The most distinctive feature of this site is an aspartate in a target loop, a negative charge at the edge of a largely greasy patch. The target is azurin, a small bacterial copper protein that carries electrons; the binder is a nanobody. Structures and binding effects alike are computed here, and none has been measured. Residues are numbered sequentially along each chain, not by an antibody scheme.

Target, azurin: MFLAITKSASAQGSIQKVIIKSNDGMRFDLDEIKVQSGATIELTLVHTGKRTKEEMGHNFVLLQKEVEVRSFAMSVLDEKENGYIPESKEEIISFTKVIAGGESTTITFEAPPKGIYNFLCSVPGHFGLMKGKFIVE

Starting nanobody: DVQLQASGGGSVQAGGSLRLSCVASQNISSIQILGWYRQVPGSQRERVALIYGDFTYYAGSVEGRFTISRDNAKNSIYLQMNNLKPEDSAVYYCRALDPRDYWGQGTQVTVSS

This is the structural model for those sequences.
Amino acid sequence: MFLAITKSASAQGSIQKVIIKSNDGMRFDLDEIKVQSGATIELTLVHTGKRTKEEMGHNFVLLQKEVEVRSFAMSVLDEKENGYIPESKEEIISFTKVIAGGESTTITFEAPPKGIYNFLCSVPGHFGLMKGKFIVE
Amino acid sequence: DVQLQASGGGSVQAGGSLRLSCVASQNISSIQILGWYRQVPGSQRERVALIYGDFTYYAGSVEGRFTISRDNAKNSIYLQMNNLKPEDSAVYYCRALDPRDYWGQGTQVTVSS
Repeated sequence: MFLAITKSASAQGSIQKVIIKSNDGMRFDLDEIKVQSGATIELTLVHTGKRTKEEMGHNFVLLQKEVEVRSFAMSVLDEKENGYIPESKEEIISFTKVIAGGESTTITFEAPPKGIYNFLCSVPGHFGLMKGKFIVE
Repeated sequence: DVQLQASGGGSVQAGGSLRLSCVASQNISSIQILGWYRQVPGSQRERVALIYGDFTYYAGSVEGRFTISRDNAKNSIYLQMNNLKPEDSAVYYCRALDPRDYWGQGTQVTVSS
């Protein structure tokens, strides 16, 4: 007589670590990030350059599903004192502070629902070259 | 290290036109973001018009009446203002972003009814 013992797998939140690099050339090293639905995302933005925050600062901003990159970038041009992030966070899933060359910063957030989302650097003038897709599958 | 000098302000009756000029001390052809802002005493500075690469933006209150342009050969930014209204009265500031932020010292526009 077989006794089948099934252990409940404890539902550990999966943690997915993401590293995205930025540089003095005004580039991200990735234009696409893929994550799993239900994961907790630990995202680290690295600035591999040497330039100051005022010269070539970068952030990472993950937008809500409907949000268009150009419209968002235009809306924060006057938000220097708030790290180029609007007071209202309705359009944002998660964001980093602006960092200088040689710095890194880490944010933690829950993966949004399955779909495709935009990300950018919201520092004025950067989104044209510093944007990409965040894919939750 | 970019200095901006705004000019062309003045007094005009409602319905009139003015052309603002902003001359930069250095070549601006590589600057992606150029703009005009305005401020009335006691209020926040308001974005009026912006060039962002090949895209232009206008505040709803000025759309159809104002035109921003640039002349890279003259290191200049312009704001053509037509059908001026009393509510357009303000100090107008030109701006350049690269990504360092440069502002002109302003030029007064006064529109009488």

The aspartate is D78. In the starting model, binder R95 (CDR3) forms a salt bridge with it and also hydrogen-bonds to the backbone of target L77. Around this pair, binder I33 (CDR1) packs against L77, P124 and G125 of the target, while L50, Y52, F55 and Y57 (CDR2) cover the helix residue M74. Binder L97 (CDR3) rests on P124. Each candidate below is compared with the working design, the running best.

### Candidate 1: positions 32 and 50

The swaps are Q to P at position 32 (CDR1) and L to V at position 50 (CDR2). Q32 has no lasting contact with the target; L50 packs on target M74 and L77. The candidate is predicted to bind more tightly and becomes the working design. P32 now rests on G125, while V50 keeps M74 but loses L77. The proline's new contact may help, though the two swaps cannot be separated.

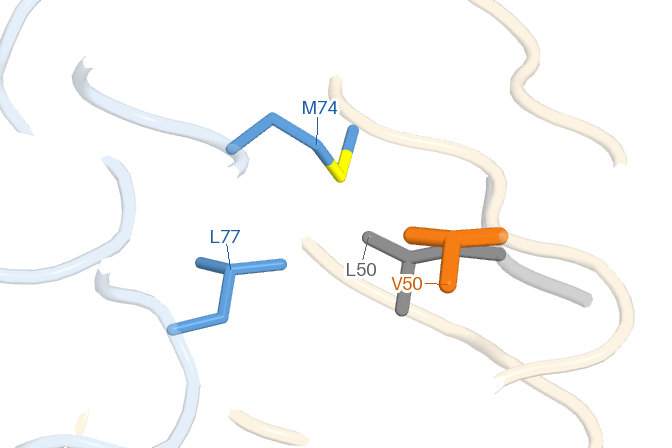
L to V at position 50, near target M74 and L77, with the old side chain gray, the new one orange and the target's residues blue. The close-ups each come from a single predicted structure, whose polar contacts are dashed; a bond that most other predictions lack is treated as absent in the text.

### Candidate 2: positions 33 and 99

Here I becomes L at position 33 and P becomes M at position 99 (CDR3). I33 touches target L77 and P124; P99 touches V123 and P124. Predicted binding is far weaker, so the working design stays. L33 keeps only L77, yet M99 gains K53 and E54 and a backbone hydrogen bond to K80. V50 loses M74. These mixed changes do not explain so large a drop.

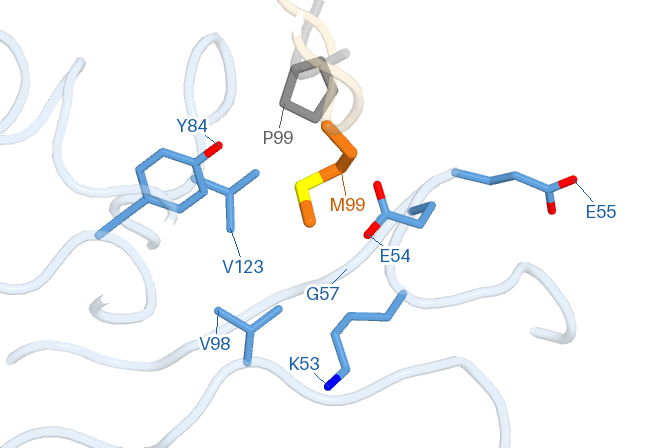
P to M at position 99, near target K53, E54, Y84 and V123.

### Candidate 3: positions 97, 99 and 100

Three neighbors in CDR3 change: L to Y at position 97, P to G at position 99 and R to V at position 100. L97 packs on target P124, P99 on V123 and P124, and R100 only grazes E54. The candidate is predicted to bind far more weakly, and the working design is kept. The model finds no reliable placement for it. Glycine has no side chain to replace the proline's packing, which may contribute.

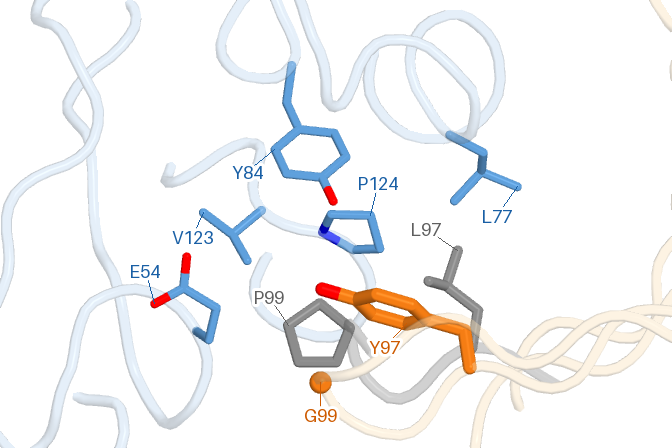
L to Y at position 97 and P to G at position 99, near target L77, V123 and P124.

### Candidate 4: positions 50, 52 and 99

The swaps are V to T at position 50, Y to E at position 52 and P to S at position 99. V50 packs on target M74. Y52 covers M74, L77, G125 and F127 and hydrogen-bonds to the backbone of G125; P99 touches V123 and P124. Predicted binding is essentially unchanged, and the working design stays. E52 forms a salt bridge with R70, S99 hydrogen-bonds to H126, and binder R100 pairs with E55. These polar contacts may offset the lost packing.

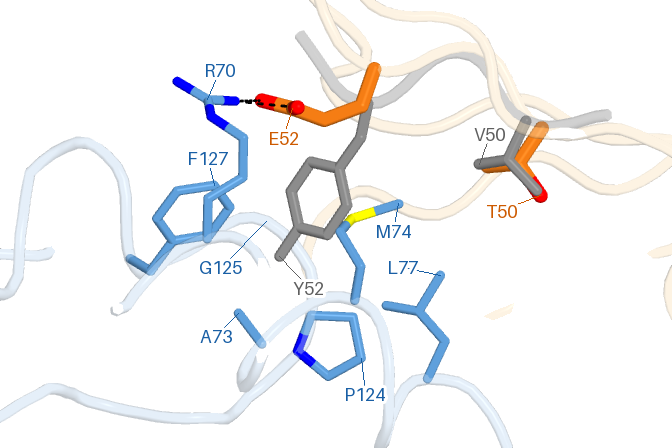
V to T at position 50 and Y to E at position 52, near target R70, M74 and F127.

### Candidate 5: positions 52 and 95

Y gives way to F at position 52, and R to P at position 95. Y52 has the contacts just described; R95 holds D78 by a salt bridge and the backbone of L77 by a hydrogen bond. This candidate is predicted to bind far more weakly and is dropped. No dependable pose emerges. Proline carries no charge to answer D78, a likely part of the loss, though the tyrosine swap is not isolated.

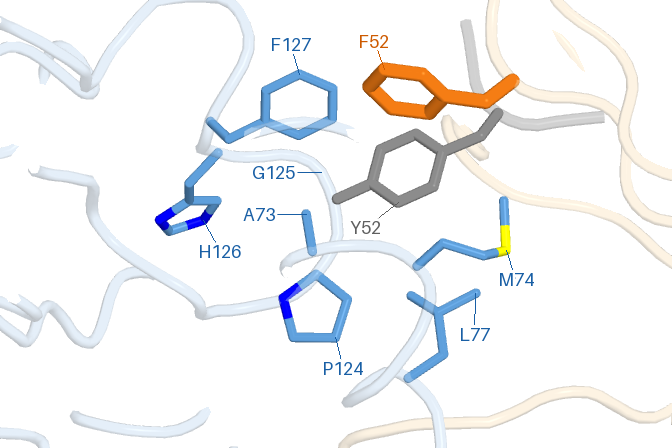
Y to F at position 52, laid onto the earlier design's pose near target M74, L77, G125 and F127.

### Candidate 6: positions 32 and 50

Position 32 goes from P back to Q, and position 50 from V to A. P32 rests on target G125 and V50 on M74. The candidate is predicted to bind more weakly, leaving the working design in place. Q32 finds no lasting contact, and A50 hardly reaches M74. Alanine's small side chain probably leaves the methionine poorly covered, but the loss at position 32 may matter too.

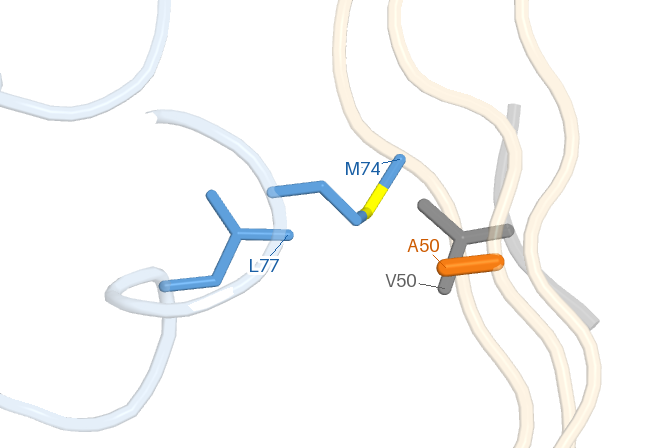
V to A at position 50, near target M74 and L77.

### Candidate 7: positions 34, 97 and 99

The swaps are L to V at position 34 (CDR1), L to Q at position 97 and P to M at position 99. L34 has no lasting target contact; L97 packs on P124, and P99 on V123 and P124. Tighter binding is predicted, and this becomes the working design. Q97 packs on L77 and P124 and hydrogen-bonds to the backbone of L77. M99 covers K53, E54, Y84, V98 and V123, with a backbone hydrogen bond to K80. Methionine's longer side chain may explain its wider reach, but no single swap can claim the gain.

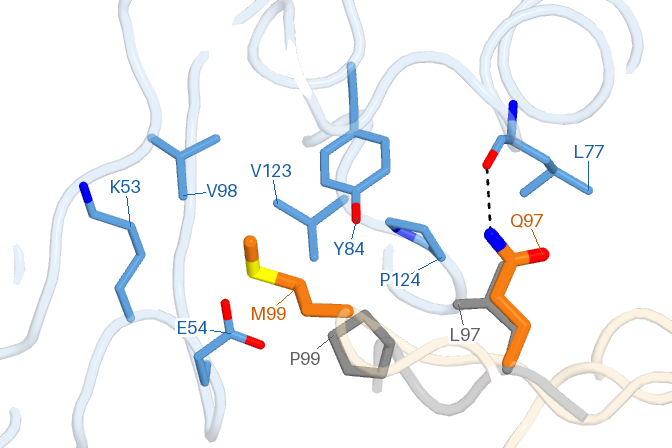
L to Q at position 97 and P to M at position 99, near target K53, L77, Y84 and P124.

### Candidate 8: positions 32 and 97

Both positions revert: P to Q at 32 and Q to L at 97. P32 rests on target G125; Q97 packs on L77 and P124 and bonds to the backbone of L77. The prediction is weaker binding, and the working design holds. Q32 still touches G125, and L97 still packs on L77 and P124. What disappears is the hydrogen bond, which leucine's nonpolar side chain cannot make, a plausible cause.

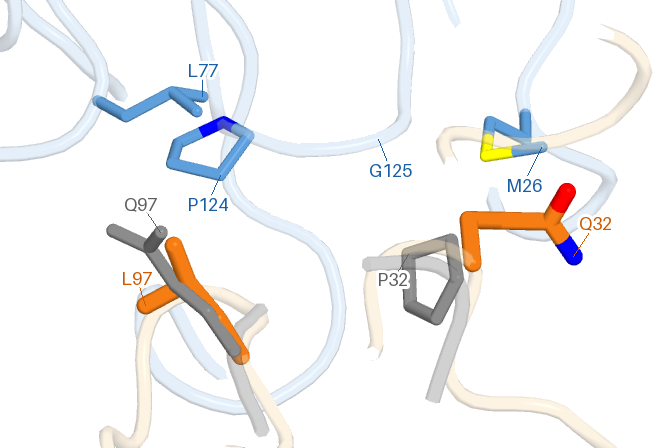
P to Q at position 32 and Q to L at position 97, near target M26, L77, P124 and G125.

### Candidate 9: positions 33, 98 and 99

I becomes G at position 33, D becomes E at position 98 and M becomes N at position 99. I33 packs on target L77, P124 and G125; D98 brushes Y84 and P124; M99 has the broad contacts gained with candidate 7. Binding is predicted to be far weaker, so the candidate is set aside. The model gives no trustworthy pose. Losing the greasy side chains at 33 and 99 may be to blame, in unknown shares.

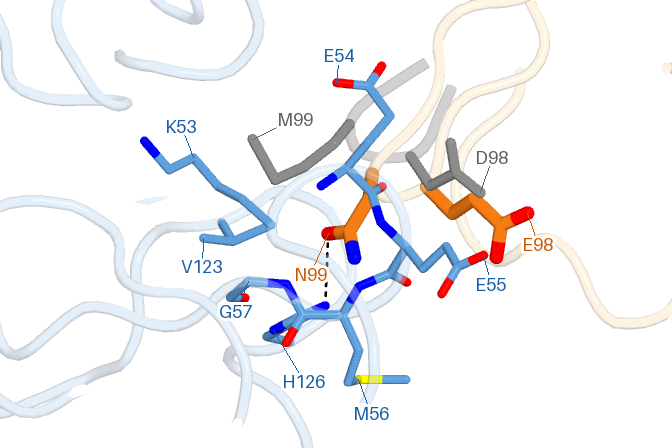
D to E at position 98 and M to N at position 99, near target K53, E54 and V123.

### Candidate 10: positions 33 and 100

The swaps are I to F at position 33 and R to K at position 100. I33 packs on target L77, P124 and G125, while R100 merely skims E54. The candidate is predicted to bind far more weakly; the working design remains. Its placement is unreliable. Phenylalanine may be too bulky here, but the lysine swap came with it.

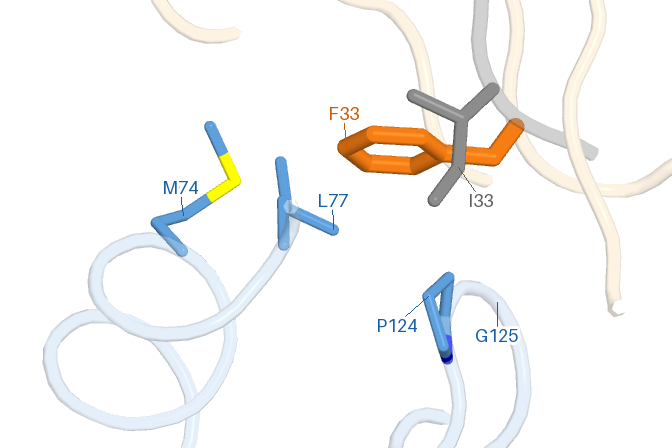
I to F at position 33, near target M74, L77, P124 and G125.

### Candidate 11: positions 33 and 100

R to K at position 100 appears again, now with I to L at position 33. The old contacts are those given for candidate 10. Once more, far weaker binding is predicted, and the working design stands. The pose is again uncertain. Leucine matches isoleucine in size and lysine keeps arginine's charge, so the contacts offer no clear reason.

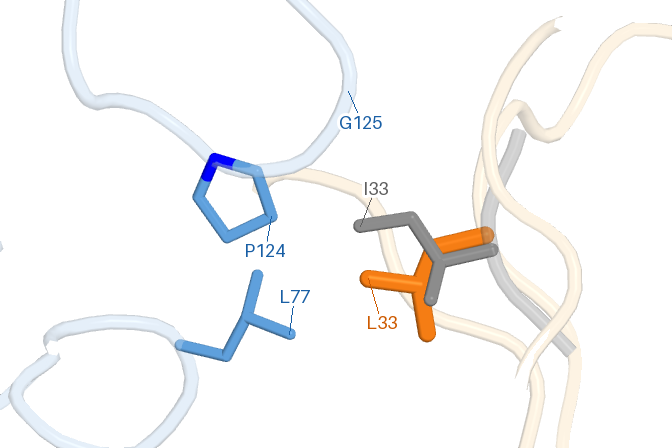
I to L at position 33, near target L77, P124 and G125.

### Candidate 12: positions 99 and 100

M returns to P at position 99, and R becomes G at position 100. M99 spans target K53, E54, Y84, V98 and V123; R100 slightly touches E54. The candidate is predicted to bind far more weakly and is not kept. No firm pose results. Proline lacks methionine's reach, which may account for part of the loss; the glycine's share is unknown.

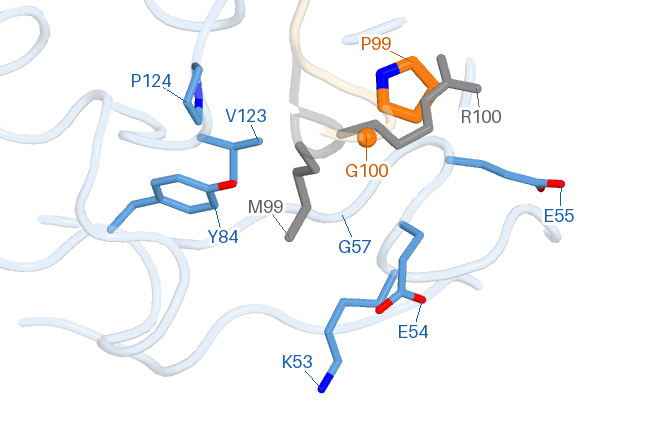
M to P at position 99 and R to G at position 100, near target K53, E54, Y84 and V123.

### Candidate 13: positions 95 and 97

R becomes G at position 95 and Q becomes I at position 97. R95 forms the salt bridge with D78; Q97 packs on L77 and P124 and bonds to the backbone of L77. Predicted binding is far weaker, and the working design is unchanged. G95 has no lasting contact, and I97 retains only P124. Leaving D78 without its positive partner is the likeliest reason, though the glutamine's bond is lost too.

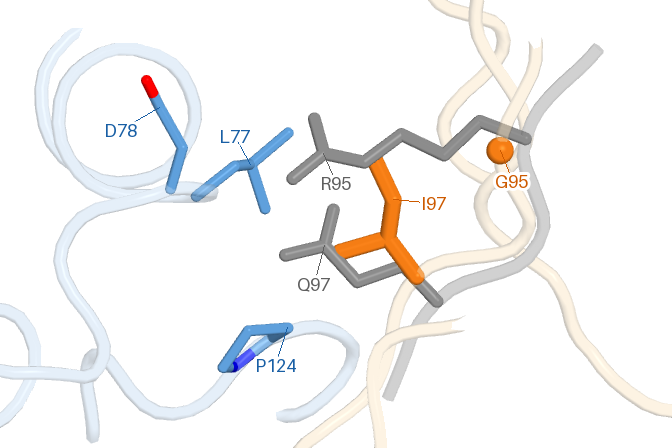
R to G at position 95 and Q to I at position 97, near target L77, D78 and P124.

### Candidate 14: positions 50, 55 and 57

Three CDR2 swaps come together: V to R at position 50, F to L at position 55 and Y to F at position 57. V50 and Y57 pack on target M74; F55 covers R70, M74 and F127. The candidate is predicted to bind far more weakly, and the working design is retained. R50 moves to L77, L55 keeps only R70, and F57 stays on M74. Binder R47 (framework) loses its packing on M74 and its hydrogen bond to that residue's backbone. A charged arginine probably suits this greasy spot poorly.

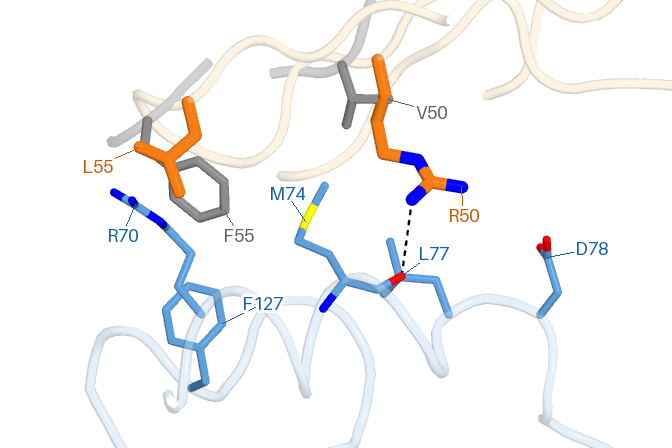
V to R at position 50 and F to L at position 55, near target R70, M74, L77 and F127.

### Candidate 15: positions 57, 99 and 100

The swaps are Y to H at position 57, M to L at position 99 and R to P at position 100. Y57 packs on target M74, M99 spans K53 to V123, and R100 just meets E54. Far weaker binding is predicted, so the working design is kept. With no credible pose, the contacts cannot say which swap matters most.

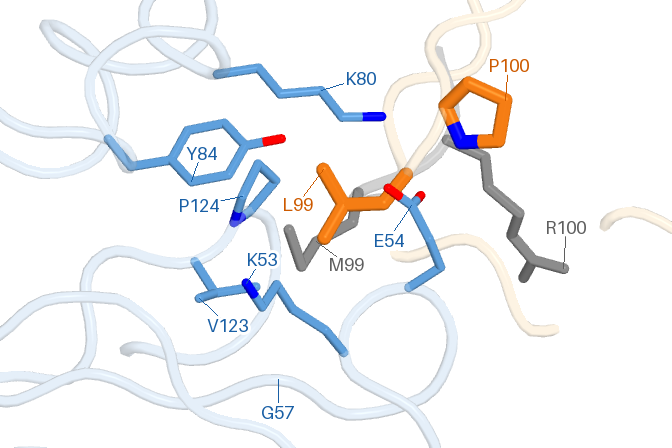
M to L at position 99 and R to P at position 100, laid onto the earlier design's pose near target K53, K80, Y84 and V123.

### Candidate 16: positions 32, 97 and 99

L replaces P at position 32, Q at position 97 and M at position 99. P32 rests on target G125, Q97 bonds to the backbone of L77, and M99 has its broad packing and backbone bond to K80. The candidate is predicted to bind far more weakly and goes no further. L32 keeps G125 and L97 keeps P124, but L99 makes only faint contact around R51 and E55. Leucine's shorter side chain may not replace methionine's reach.

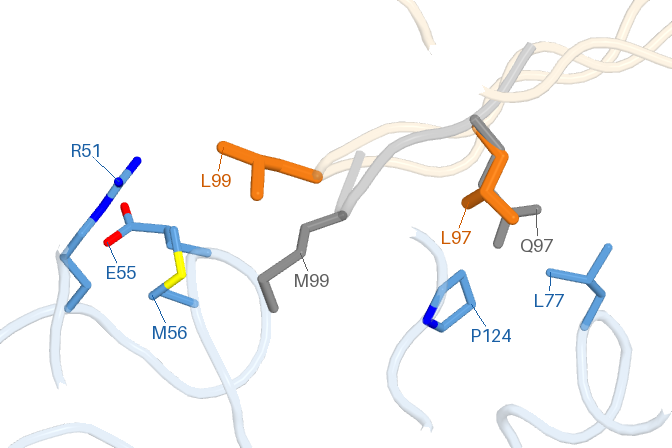
Q to L at position 97 and M to L at position 99, with the old binder laid onto the new pose near target R51, E55, L77 and P124.

### Candidate 17: positions 52, 98 and 100

Y becomes R at position 52, D becomes Q at position 98 and R becomes Y at position 100. Y52 packs on target M74, L77, G125 and F127 and bonds to the backbone of G125; D98 and R100 have only marginal contacts. The candidate is predicted to bind far more weakly, leaving the working design as it was. Its pose is not dependable. A positive charge at 52 may be unwelcome near target R70.

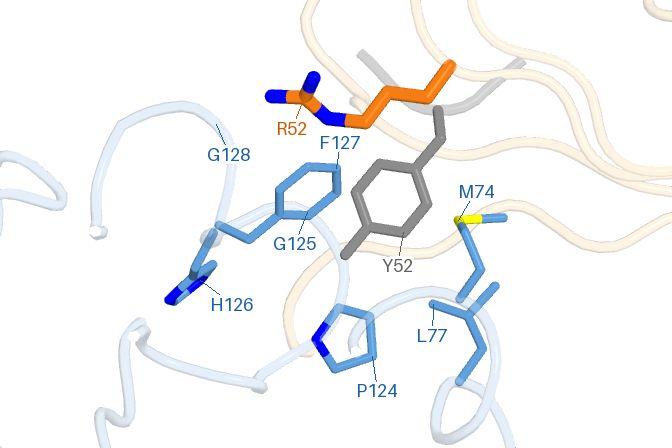
Y to R at position 52, near target M74, L77, G125 and F127.

### Candidate 18: positions 33 and 50

I becomes L at position 33, and V returns to L at position 50. I33 packs on target L77, P124 and G125; V50 packs on M74. This candidate is predicted to bind more tightly and replaces the working design. L33 keeps its contacts and adds F127, and L50 stays on M74. P32 gains M26, while Y52 and F55 gain G128, though Y52 gives up its bond to G125. Better greasy packing may explain the gain, shared between two swaps.

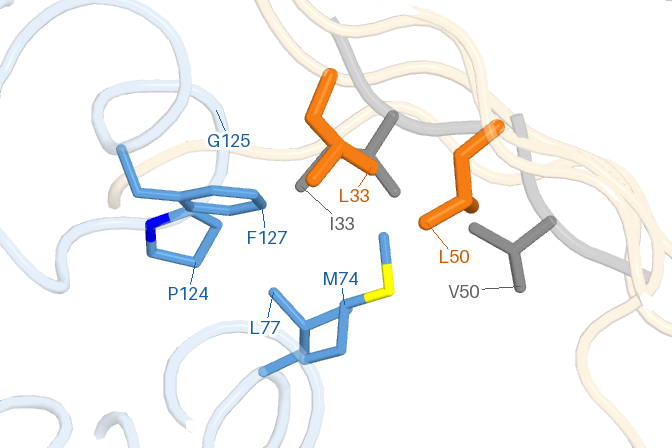
I to L at position 33 and V to L at position 50, near target M74, L77, P124 and F127.

### The final design

Final nanobody: DVQLQASGGGSVQAGGSLRLSCVASQNISSIPLVGWYRQVPGSQRERVALIYGDFTYYAGSVEGRFTISRDNAKNSIYLQMNNLKPEDSAVYYCRAQDMRDYWGQGTQVTVSS

This last working design is the best overall, predicted to bind far more tightly than the start, with a confidently modeled interface. It differs by P32, L33, V34, Q97 and M99; position 50 is leucine again.

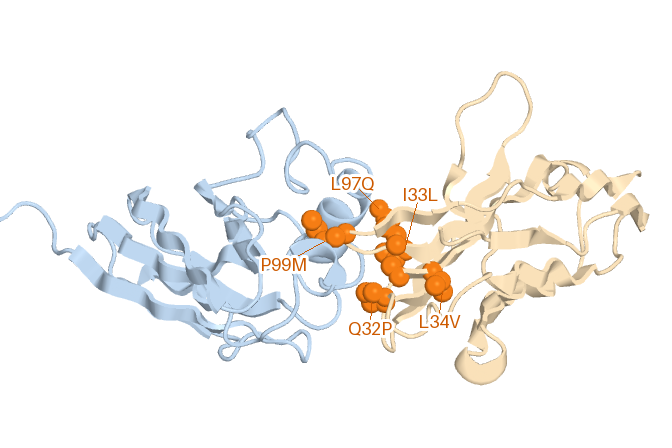
The whole final complex, with the target pale blue, the binder pale orange and the side chains that differ from the start as orange spheres.

### What this target wants from a binder

The predictions favor a positive charge facing D78: both candidates without R95 fall far behind, though each carried another swap. At position 33 they favor a mid-sized greasy side chain. Leucine is in the final design but also in two losing candidates, so its value depends on its company; glycine and phenylalanine appear only in losing ones.

Position 50, against M74, suits leucine or valine. Threonine came with no net change, while alanine and arginine accompanied losses. At 52, tyrosine is the safest choice; glutamate held even alongside other swaps. F55 and Y57 are best left aromatic, though neither was tested alone.

In CDR3, glutamine at 97 offers both packing and a hydrogen bond to L77, and methionine at 99 reaches from K53 to V123. Leucine did not replace either successfully. Proline at 32 is favored over glutamine. R100 is best left alone: all five replacements came in losing candidates, for reasons its slight contact with E54 does not explain. Finally, avoid adding negative charge near D78, where binder D101 already sits close, an expected but untested weakness.